# Designing a nanobody against a bacterial (S)-ureidoglycine aminohydrolase cupin domain

The target is a cupin domain-containing protein from Betaproteobacteria, annotated as (S)-ureidoglycine aminohydrolase. Its binding site poses a mixed chemical problem. Aromatic and aliphatic side chains form greasy patches, but arginines, a lysine and several acids sit among them. A binder has to fill the apolar ground while placing each charge beside an opposite one.

All structures and rankings here are computed, and no experiment stands behind them; whether any of these designs binds is unknown.

Target sequence: MAPEIILIDSTEGHPPTRDQPRADRRVHGAPQRETWTLHEAGPMSAGIWTCEVGRWRIAFPAGRQEFFHVLQGRVRLHGPVGAVDVGPGQGAVIPPGFAGEFEVLEPVRKQFVLVDVNG

Starting nanobody: QVQLVESGGGLVQAGGSLRLSCAASGNLSVVHTMGWYRQTPGSQRELVATIGYDMYDDAGNTNYVDSVKGRFTISGDNAKNTVYLQMSSLKPEDTAVYYCNLPMYVPELRRPGDYWGQGTQVTVSS

Modelled complex:
């Protein structure tokens, strides 16, 4: 079948994967998360992600990185140098091997591209 | 597009151990959940354990039904697209066909779907 353009703007008709951070990773809250993987080819995937208010520890393996763009809400990424806030209309990269904390300050909806090589 | 193949079943005495494997062929999303179910004749499949992966934690998030907590451990090796079920302190009531499951949205088909393996028999003799 010929490839088609895939919009990363709507989740209608696509059920999400629903989860929460592991209990031993949680700093605050037990936020419900929803992930829609709308495209995946090779090492790259793209989709929509939502999350309730909360904060938890995160760690990327060396082959994983993420670009995301916030549509609604606000997040704070806590790293070894300091914290970075990302709000509506802003994008950010979580680089390979990053270890820190992901905090959702206001319920968030974001577009994401995830690259995961040598998985 | 995803196929699941279970292995590791067999006959074991009560109190013994077995390790089941479920290898997935095809493309798995970084974000997914895999699970083990079991079924005895005349009953519905029952959940045993799940392991879920999100984009931010490579350790996997595990859940178990009460009847197996402390005896069974689910784990994963995402580099091999494989999940394992380590079963210890096995009881005759653990006798069942064990199925691997991947309930997820199928991006190629743009619809939800469940992938199931063929099953592997576990028999625990008293």
């Amino acid at each position: 079948m010929a490839p088609e353009i895939i919009l990363i703007d709507s989740t209608e008709g696509h059920p999400p994967t629903r989860d929460q951070p592991r209990a031993d990773r949680r700093v605050h809250g037990a936020p419900q998360r929803e992930t829609w993987t709308l495209h995946e080819a090779g090492p790259m995937s793209a989709g929509i992600w939502t999350c309730e208010v909360g904060r938890w520890r995160i760690a990327f393996p060396a082959g994983r990185q993420e670009f995301f763009h916030v549509l609604q809400g606000r997040v704070r990424l806590h790293g070894p140098v300091g914290a970075v806030d990302v709000g509506p209309g802003q994008g950010a990269v979580i680089p390979p091997g990053f270890a820190g904390e992901f905090e959702v300050l206001e319920p968030v909806r974001k577009q994401f591209v995830l690259v995961d090589v040598n998985g | 597009q995803v196929q699941l193949v279970e292995s590791g079943g067999g006959l074991v005495q009560a109190g013994g151990s077995l390790r089941l494997s479920c290898a997935a062929s095809g493309n798995l999303s970084v974000v997914h959940t895999m699970g083990w179910y079991r079924q005895t004749p005349g009953s519905q499949r029952e959940l045993v354990a799940t392991i879920g992966y999100d984009m931010y934690d490579d350790a996997g998030n595990t859940n178990y039904v009460d009847s197996v907590k402390g005896r069974f451990t689910i784990s994963g090796d995402n580099a091999k697209n494989t999940v394992y079920l380590q079963m210890s302190s096995l009881k005759p009531e653990d006798t069942a066909v064990y199925y691997c499951n991947l309930p997820m949205y199928v991006p190629e088909l743009r619809r939800p779907g469940d992938y199931w393996g063929q099953g592997t028999q576990v028999t625990v003799s008293s």

Numbering runs sequentially along each chain, so it does not follow antibody conventions. In the starting model, the binder's CDR2 does much of the work. Its Tyr56 lies among target residues Trp49, Ile58, Phe60 and Phe102 and hydrogen-bonds to Glu66 and Lys110, while its Asp57 forms a salt bridge with target Arg25. CDR1 lies near target Thr17, Thr35, Glu40 and Leu114, and CDR3 reaches His14 and Pro15. This design is the first reference.

## 1. Ser29→Gly and Asp54→Glu

Ser29, in CDR1, hydrogen-bonds to target Glu40. Asp54, in CDR2, forms a salt bridge with target Arg33 but sits close to Asp19, a like charge. The edits remove one side chain and lengthen the other.

This variant comes out ahead in the prediction and becomes the reference. Gly29 now reaches Glu40 through its backbone, and neighbouring Asn27 and Leu28 also contact that residue. Glu54 keeps the Arg33 salt bridge, stays near Asp19 and adds a backbone hydrogen bond to Arg64. Retaining the acid opposite Arg33 probably helps, though the two edits cannot be separated.

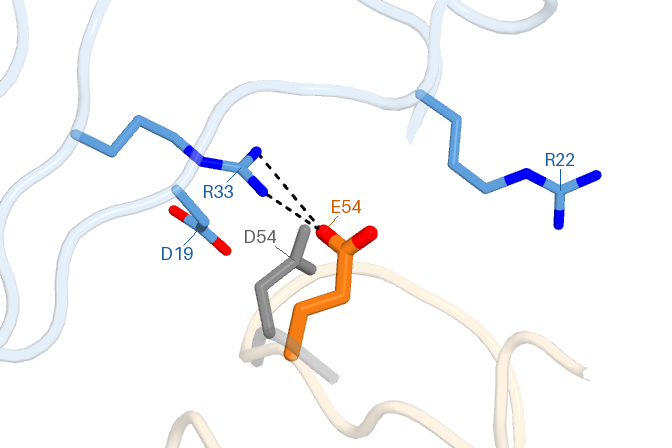
Asp54→Glu near target Asp19, Arg22 and Arg33, with the old side chain in gray, the new one in orange and the target's residues in blue. Throughout, dashed lines are the polar contacts of just the one model drawn; the text counts only contacts that most of the models share.

## 2. Val30→Lys and Val31→Leu

Both edits fall in CDR1. Val30 packs against target Thr37, Phe112 and Leu114, and its backbone hydrogen-bonds to Thr37. Val31 sits against Thr17, Asp19 and Thr35, with a backbone hydrogen bond to Thr17.

In the prediction, the variant comes out far behind, and the reference stands. The model settles on no reliable placement, so there are no new contacts to compare. One likely problem is the lysine, which brings a positive charge to a largely apolar spot.

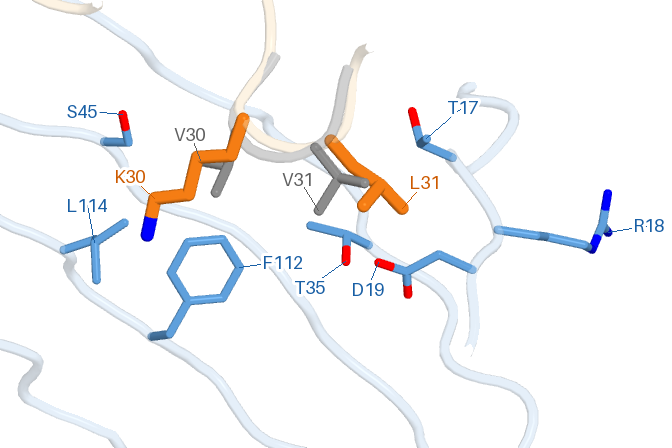
Val30→Lys and Val31→Leu, laid onto the earlier design's pose, near target Thr17, Asp19, Thr35, Phe112 and Leu114.

## 3. Tyr56→Pro and Tyr105→Asp

Tyr56 keeps the contacts described at the start, including a backbone-to-backbone hydrogen bond with target Ala59. Tyr105, in CDR3, rests on target Pro15. The edits put proline at the first position and an acid at the second.

The variant comes out far behind the reference in the prediction and is dropped. Again the model gives no dependable pose. Proline has neither the aromatic ring nor the hydroxyl of Tyr56, a plausible reason for the collapse, but the change at 105 may contribute.

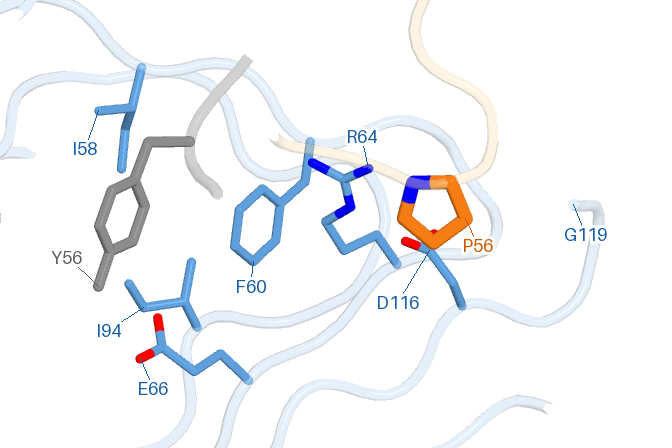
Tyr56→Pro, laid onto the earlier design's pose, near target Ile58, Phe60, Arg64 and Glu66.

## 4. Val31→Leu, Gly52→Arg and Pro103→Lys

Leucine returns at position 31, this time with different partners. Val31 has the contacts given in the second variant. Gly52 in CDR2 and Pro103 in CDR3 have no steady contact with the target.

The prediction puts this variant ahead, and it becomes the reference. Leu31 still packs on Thr17 and Thr35, Arg52 only grazes target Arg18, and Lys103 remains without a steady contact. Tyr105 regains a hydrogen bond to His14, while several CDR1 contacts with Glu40 and Thr37 disappear. These contacts do not clearly explain the gain. They do suggest that the larger apolar side chain is tolerated at position 31.

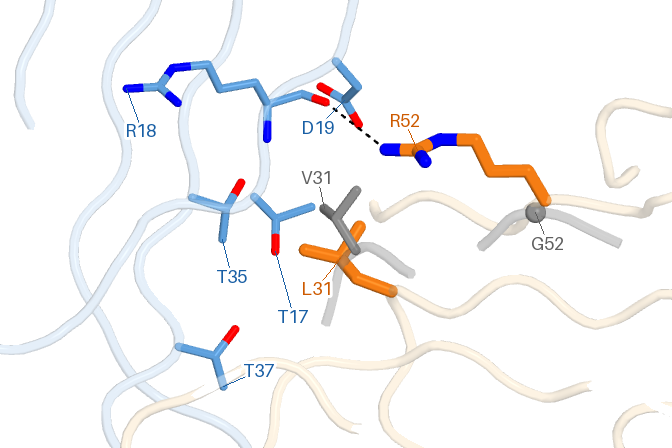
Val31→Leu and Gly52→Arg near target Thr17, Arg18, Asp19 and Thr35.

## 5. Met55→Asn and Asp57→Ala

Met55 packs on target Phe112 and Leu114, and its backbone hydrogen-bonds to Arg64. Asp57 holds the salt bridge with Arg25. Both edits shorten CDR2 side chains.

Here the variant comes out far behind in the prediction, leaving the reference unchanged. Asn55 keeps the backbone bond and Leu114, gains contacts with Phe60 and Glu66, and loses Phe112. Ala57 makes a backbone hydrogen bond to Arg64 but cannot replace the salt bridge. The lost charge pairing and the more polar residue at 55 are both reasonable suspects.

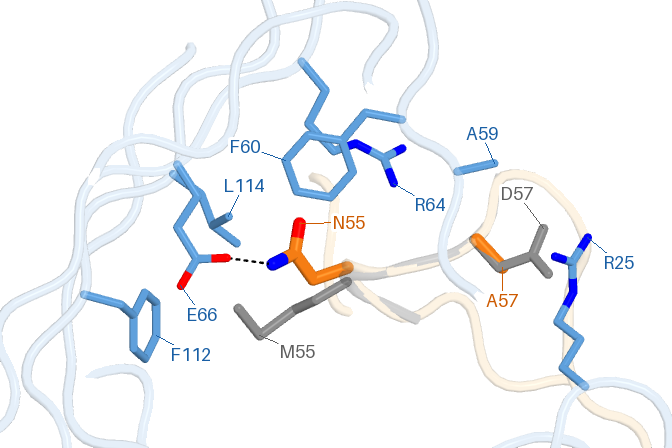
Met55→Asn and Asp57→Ala near target Arg25, Phe60, Arg64, Glu66, Phe112 and Leu114.

## 6. Arg110→Gly and Pro112→Arg

These edits move an arginine along CDR3. Arg110 packs on target His14, and Pro112 makes only marginal contact with Pro15.

The result comes out far behind the reference in the prediction. The whole pose shifts: Arg112 hydrogen-bonds to Thr17, Gly110 has little hold on His14, and Leu31 loses both of its threonine contacts. The new polar contact seems not to repay the lost packing, though the shift blurs the role of each edit.

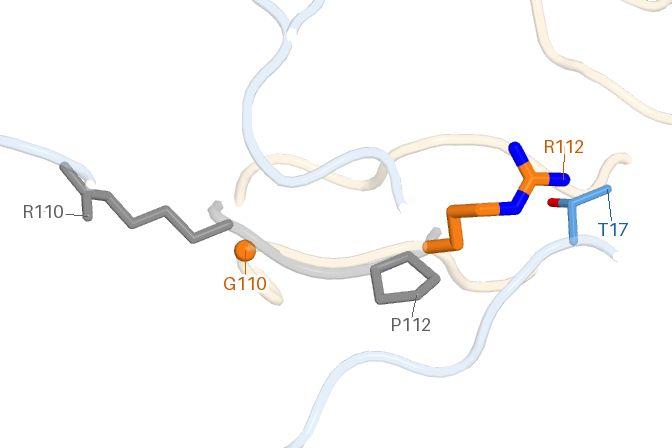
Pro112→Arg near target Thr17, with the old binder laid onto the new pose.

## 7. Tyr56→Arg and Arg110→Ala

Tyr56 still occupies its aromatic pocket beside Glu66 and Lys110, and Arg110 still packs on His14. The edits place a positive charge at 56 and remove one at 110.

This variant also comes out far behind in the prediction, so the reference holds. No trustworthy pose emerges. Arginine lacks the aromatic ring that meets Trp49, Phe60 and Phe102, which may be part of the trouble.

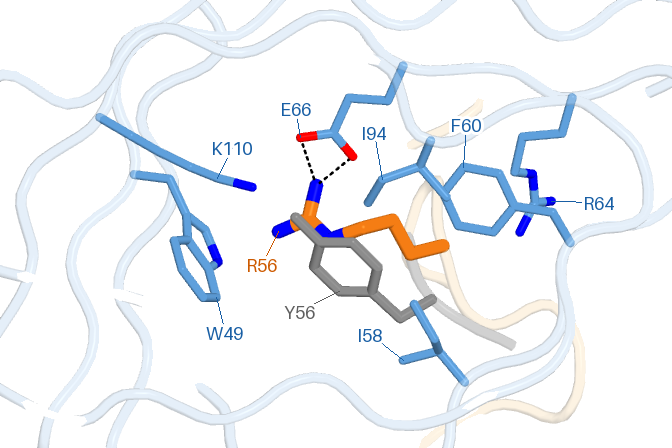
Tyr56→Arg near target Trp49, Ile58, Phe60, Glu66 and Lys110.

## 8. Gly29→Asp and Pro107→Leu

Gly29 has only a faint contact with target Glu40. Pro107, in CDR3, packs on Thr37, Leu38 and His39. One edit adds an acid, the other a flexible apolar side chain.

Ahead in the prediction, this variant becomes the reference. Leu107 packs on Leu38, His39 and Glu40, and Asp58 gains packing on Ala59. Asp29, however, sits near Glu40 with the same charge. Leucine's apolar match with Leu38 is the more plausible source of benefit, but the pair was not split.

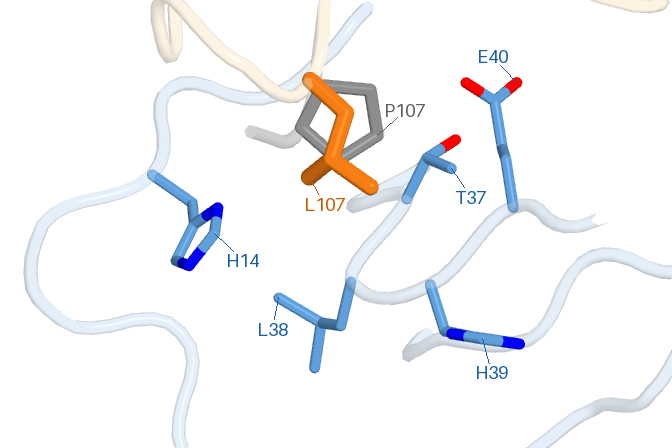
Pro107→Leu near target Thr37, Leu38, His39 and Glu40.

## 9. Val30→Asp, Tyr56→Met and Asp57→Asn

Val30 now packs on target Leu114. Tyr56 and Asp57 keep their pocket and their Arg25 salt bridge. All three side chains change character together.

The variant comes out far behind the reference in the prediction, with no settled pose to examine. Asparagine cannot supply the charge that pairs with Arg25, and methionine lacks tyrosine's ring and hydroxyl. Either could matter, as could the acid at position 30.

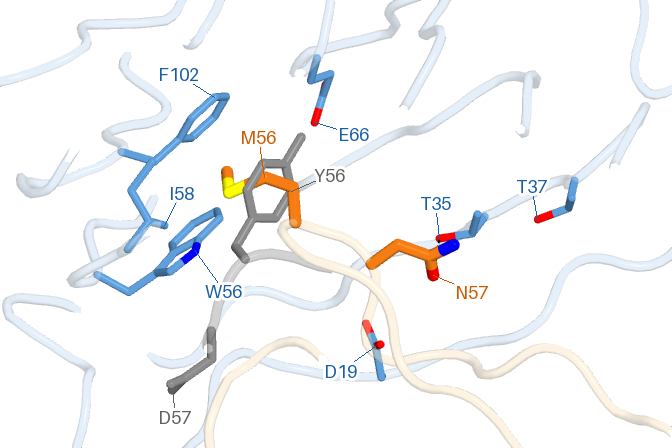
Tyr56→Met and Asp57→Asn near target Trp56, Ile58, Glu66 and Phe102.

## 10. Leu31→Glu and Tyr105→Ser

Leu31 packs on target Thr17 and Thr35. Tyr105 hydrogen-bonds to His14 and packs on Pro15 and Thr37. Both edits trade bulk for polarity.

In the prediction this comes out far behind, and the reference is kept. Glu31 lies close to Asp19, while Ser105 hydrogen-bonds to Thr17 and gives up its former contacts. New bonds from Asp57 and Arg110 do not rescue the ranking. Like charges at Glu31 and Asp19 offer one likely explanation.

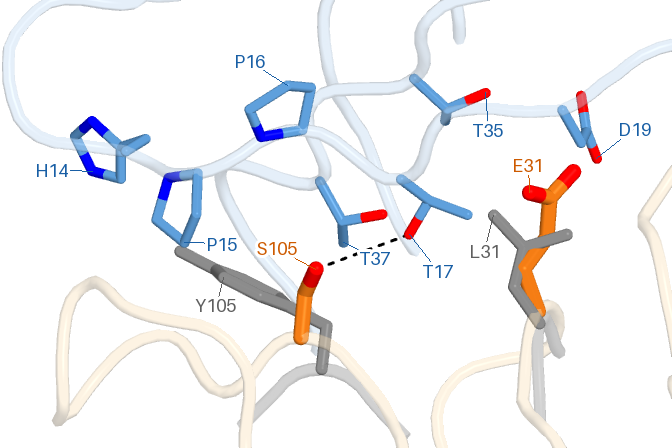
Leu31→Glu and Tyr105→Ser near target His14, Pro15, Thr17, Asp19 and Thr35.

## 11. Asp29→Glu and Asp58→Arg

Asp29 sits near target Glu40. Asp58, in CDR2, shares a backbone-to-backbone hydrogen bond with Ala59 and packs on Ala59 and Pro61.

The variant comes out far behind the reference in the prediction. Glu29 packs on Glu40 but remains a like charge. Arg58 keeps Pro61 and its side chain hydrogen-bonds to the backbone of Gly119, yet the pairing with Ala59 is gone. That loss may weigh more than the new bond.

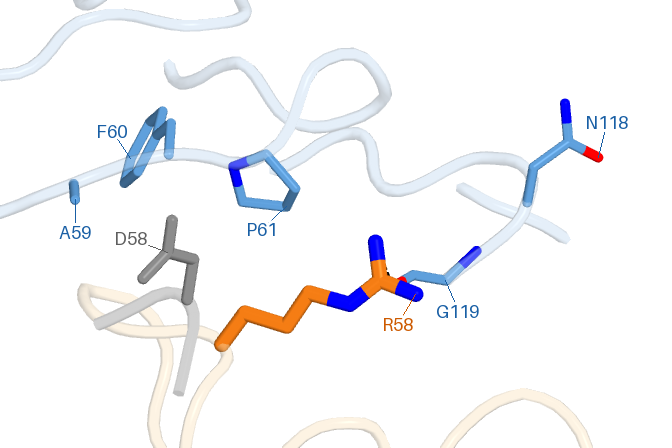
Asp58→Arg near target Ala59, Pro61, Asn118 and Gly119.

## 12. Leu31→Val, Asp58→Pro and Arg110→Gly

The three old residues touch, in turn, Thr17 and Thr35; Ala59 and Pro61; and His14.

Again the prediction places the variant far behind, and the reference remains. Val31 keeps both threonine contacts, and Pro58 still packs on Ala59 and Pro61 but loses the backbone pairing. Gly110 leaves His14 and just reaches Pro15. With Val31's contacts intact, the losses at 58 and 110 look more relevant, though this is not isolated.

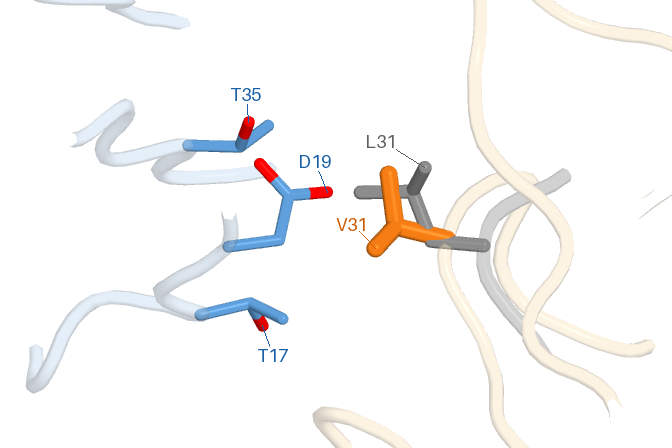
Leu31→Val near target Thr17, Asp19 and Thr35.

## 13. Asp58→Gln and Arg110→Val

The same two positions change again, from the same reference contacts: Asp58 with Ala59 and Pro61, Arg110 with His14.

This one comes out far behind in the prediction. Gln58 retains only Pro61, and Val110 has no steady target contact. Tyr105 also loses His14 and Pro15, despite a new salt bridge between Asp57 and Arg22. Weaker anchoring by both loops is a fair inference.

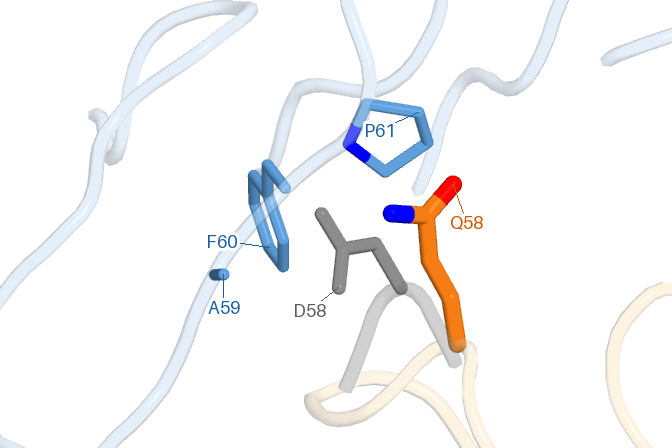
Asp58→Gln near target Ala59, Phe60 and Pro61.

## 14. Met55→Gln, Tyr56→Phe and Tyr105→Val

Met55 packs on Phe112 and Leu114, Tyr56 fills its pocket, and Tyr105 contacts His14, Pro15 and Thr37. The edit at 56 keeps the ring and removes only the hydroxyl.

The variant comes out far behind the reference in the prediction, without a reliable pose. Phenylalanine cannot make tyrosine's side-chain hydrogen bonds to Glu66 and Lys110, a possible factor among three simultaneous changes.

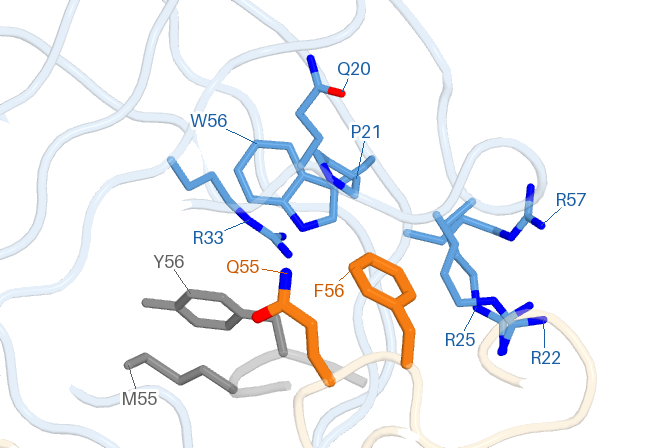
Met55→Gln and Tyr56→Phe, laid onto the earlier design's pose, near target Arg22, Arg25, Arg33 and Trp56.

## 15. Tyr56→Phe and Leu107→Phe

Phenylalanine is tried again at 56, now beside a bulkier aromatic at 107, where leucine packs on Leu38, His39 and Glu40.

Far behind in the prediction, the variant leaves the reference in place. The pose shifts. Phe56 now packs on Arg33 and Trp49, and Phe107 on Arg57. A salt bridge between the reference's Arg52 and target Asp19 is lost, as is the Asp58 pairing with Ala59. The missing hydroxyl at 56 may loosen the anchor, but the larger residue at 107 could also drive the shift.

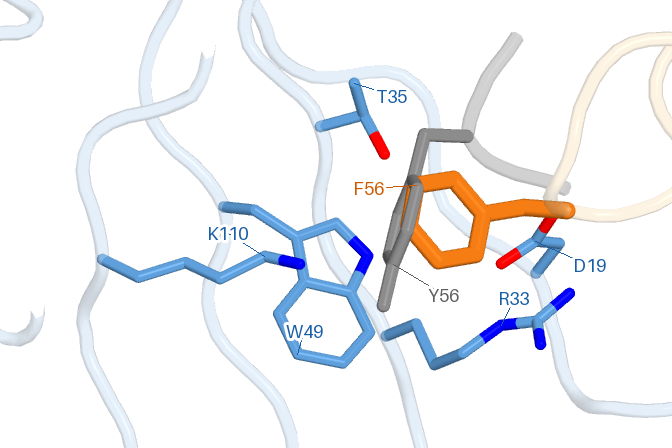
Tyr56→Phe near target Arg33, Trp49 and Lys110, with the old binder laid onto the new pose.

## 16. Tyr105→Asp and Leu107→Arg

Both edits put charge into CDR3. Tyr105 contacts His14, Pro15 and Thr37; Leu107 packs on Leu38, His39 and Glu40.

The variant comes out far behind the reference in the prediction. Asp105 hydrogen-bonds to Thr17 instead. Arg107 keeps Leu38 and His39 and adds a side-chain bond to the backbone of Leu38. The most visible loss is tyrosine's aromatic packing, which may explain part of the drop.

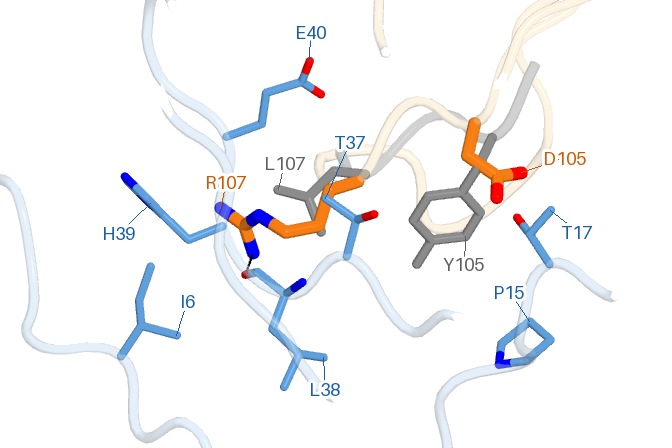
Tyr105→Asp and Leu107→Arg near target Pro15, Thr17, Leu38, His39 and Glu40.

## 17. Tyr56→Asn and Arg110→Gln

Tyr56 holds its full set of pocket contacts, and Arg110 packs on His14. Both replacements are polar and uncharged.

The prediction sets this variant far behind, and the reference is retained. Asn56 keeps the Ala59 pairing and Ile58, and hydrogen-bonds to target Arg33 and Trp56, but loses Trp49, Phe60, Glu66, Phe102 and Lys110. Gln110 scarcely meets His14. A small polar side chain probably cannot fill an aromatic pocket.

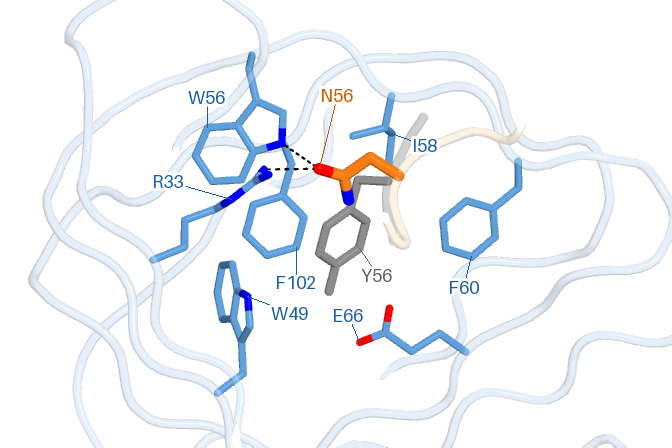
Tyr56→Asn near target Arg33, Trp49, Trp56, Phe60, Glu66 and Phe102.

## The best design

The overall best is the variant with Asp29 and Leu107, which also carries Leu31, Arg52, Glu54 and Lys103. It comes out far ahead of the starting design in the prediction, and its modelled interface is confident.

Final nanobody: QVQLVESGGGLVQAGGSLRLSCAASGNLDVLHTMGWYRQTPGSQRELVATIRYEMYDDAGNTNYVDSVKGRFTISGDNAKNTVYLQMSSLKPEDTAVYYCNLKMYVLELRRPGDYWGQGTQVTVSS

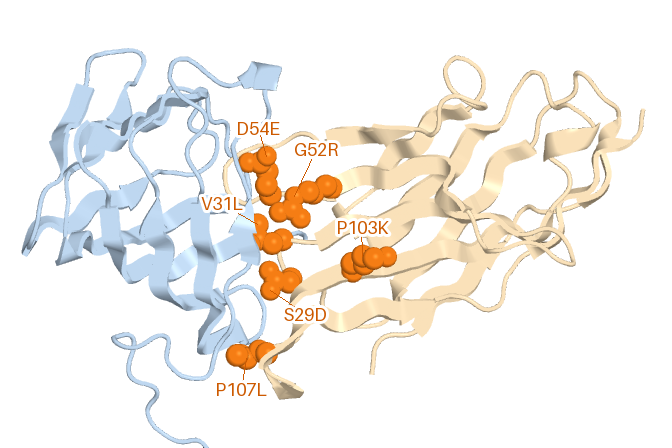
The whole final complex, with the target in pale blue, the binder in pale orange and the side chains that differ from the start as orange spheres.

## What this target wants from a binder

The predictions favor a CDR2 anchor built around Tyr56. Its ring suits target Trp49, Phe60 and Phe102, and its hydroxyl suits Glu66 and Lys110. Proline, arginine, methionine, asparagine and phenylalanine all fall far behind there, though always alongside other edits.

Around that anchor, they favor acids facing the target's arginines: Glu54 toward Arg33 and Asp57 toward Arg25. Met55 suits the apolar Phe112 and Leu114 better than the polar residues tried. Asp58 is worth keeping, since every replacement loses its backbone pairing with Ala59.

In CDR1, an apolar residue looks best at 30, and valine or leucine at 31; an acid at 31 meets Asp19. Position 29 is less clear, because Asp29 sits in the best design despite its like-charged neighbour, Glu40. In CDR3, the predictions favor Tyr105 over His14 and Pro15, Leu107 against Leu38, and Arg110 on His14.

The edits to avoid are those that empty the Tyr56 pocket, charge the apolar patches or set acid against acid. Because every variant combines edits, the weight of any single position remains uncertain.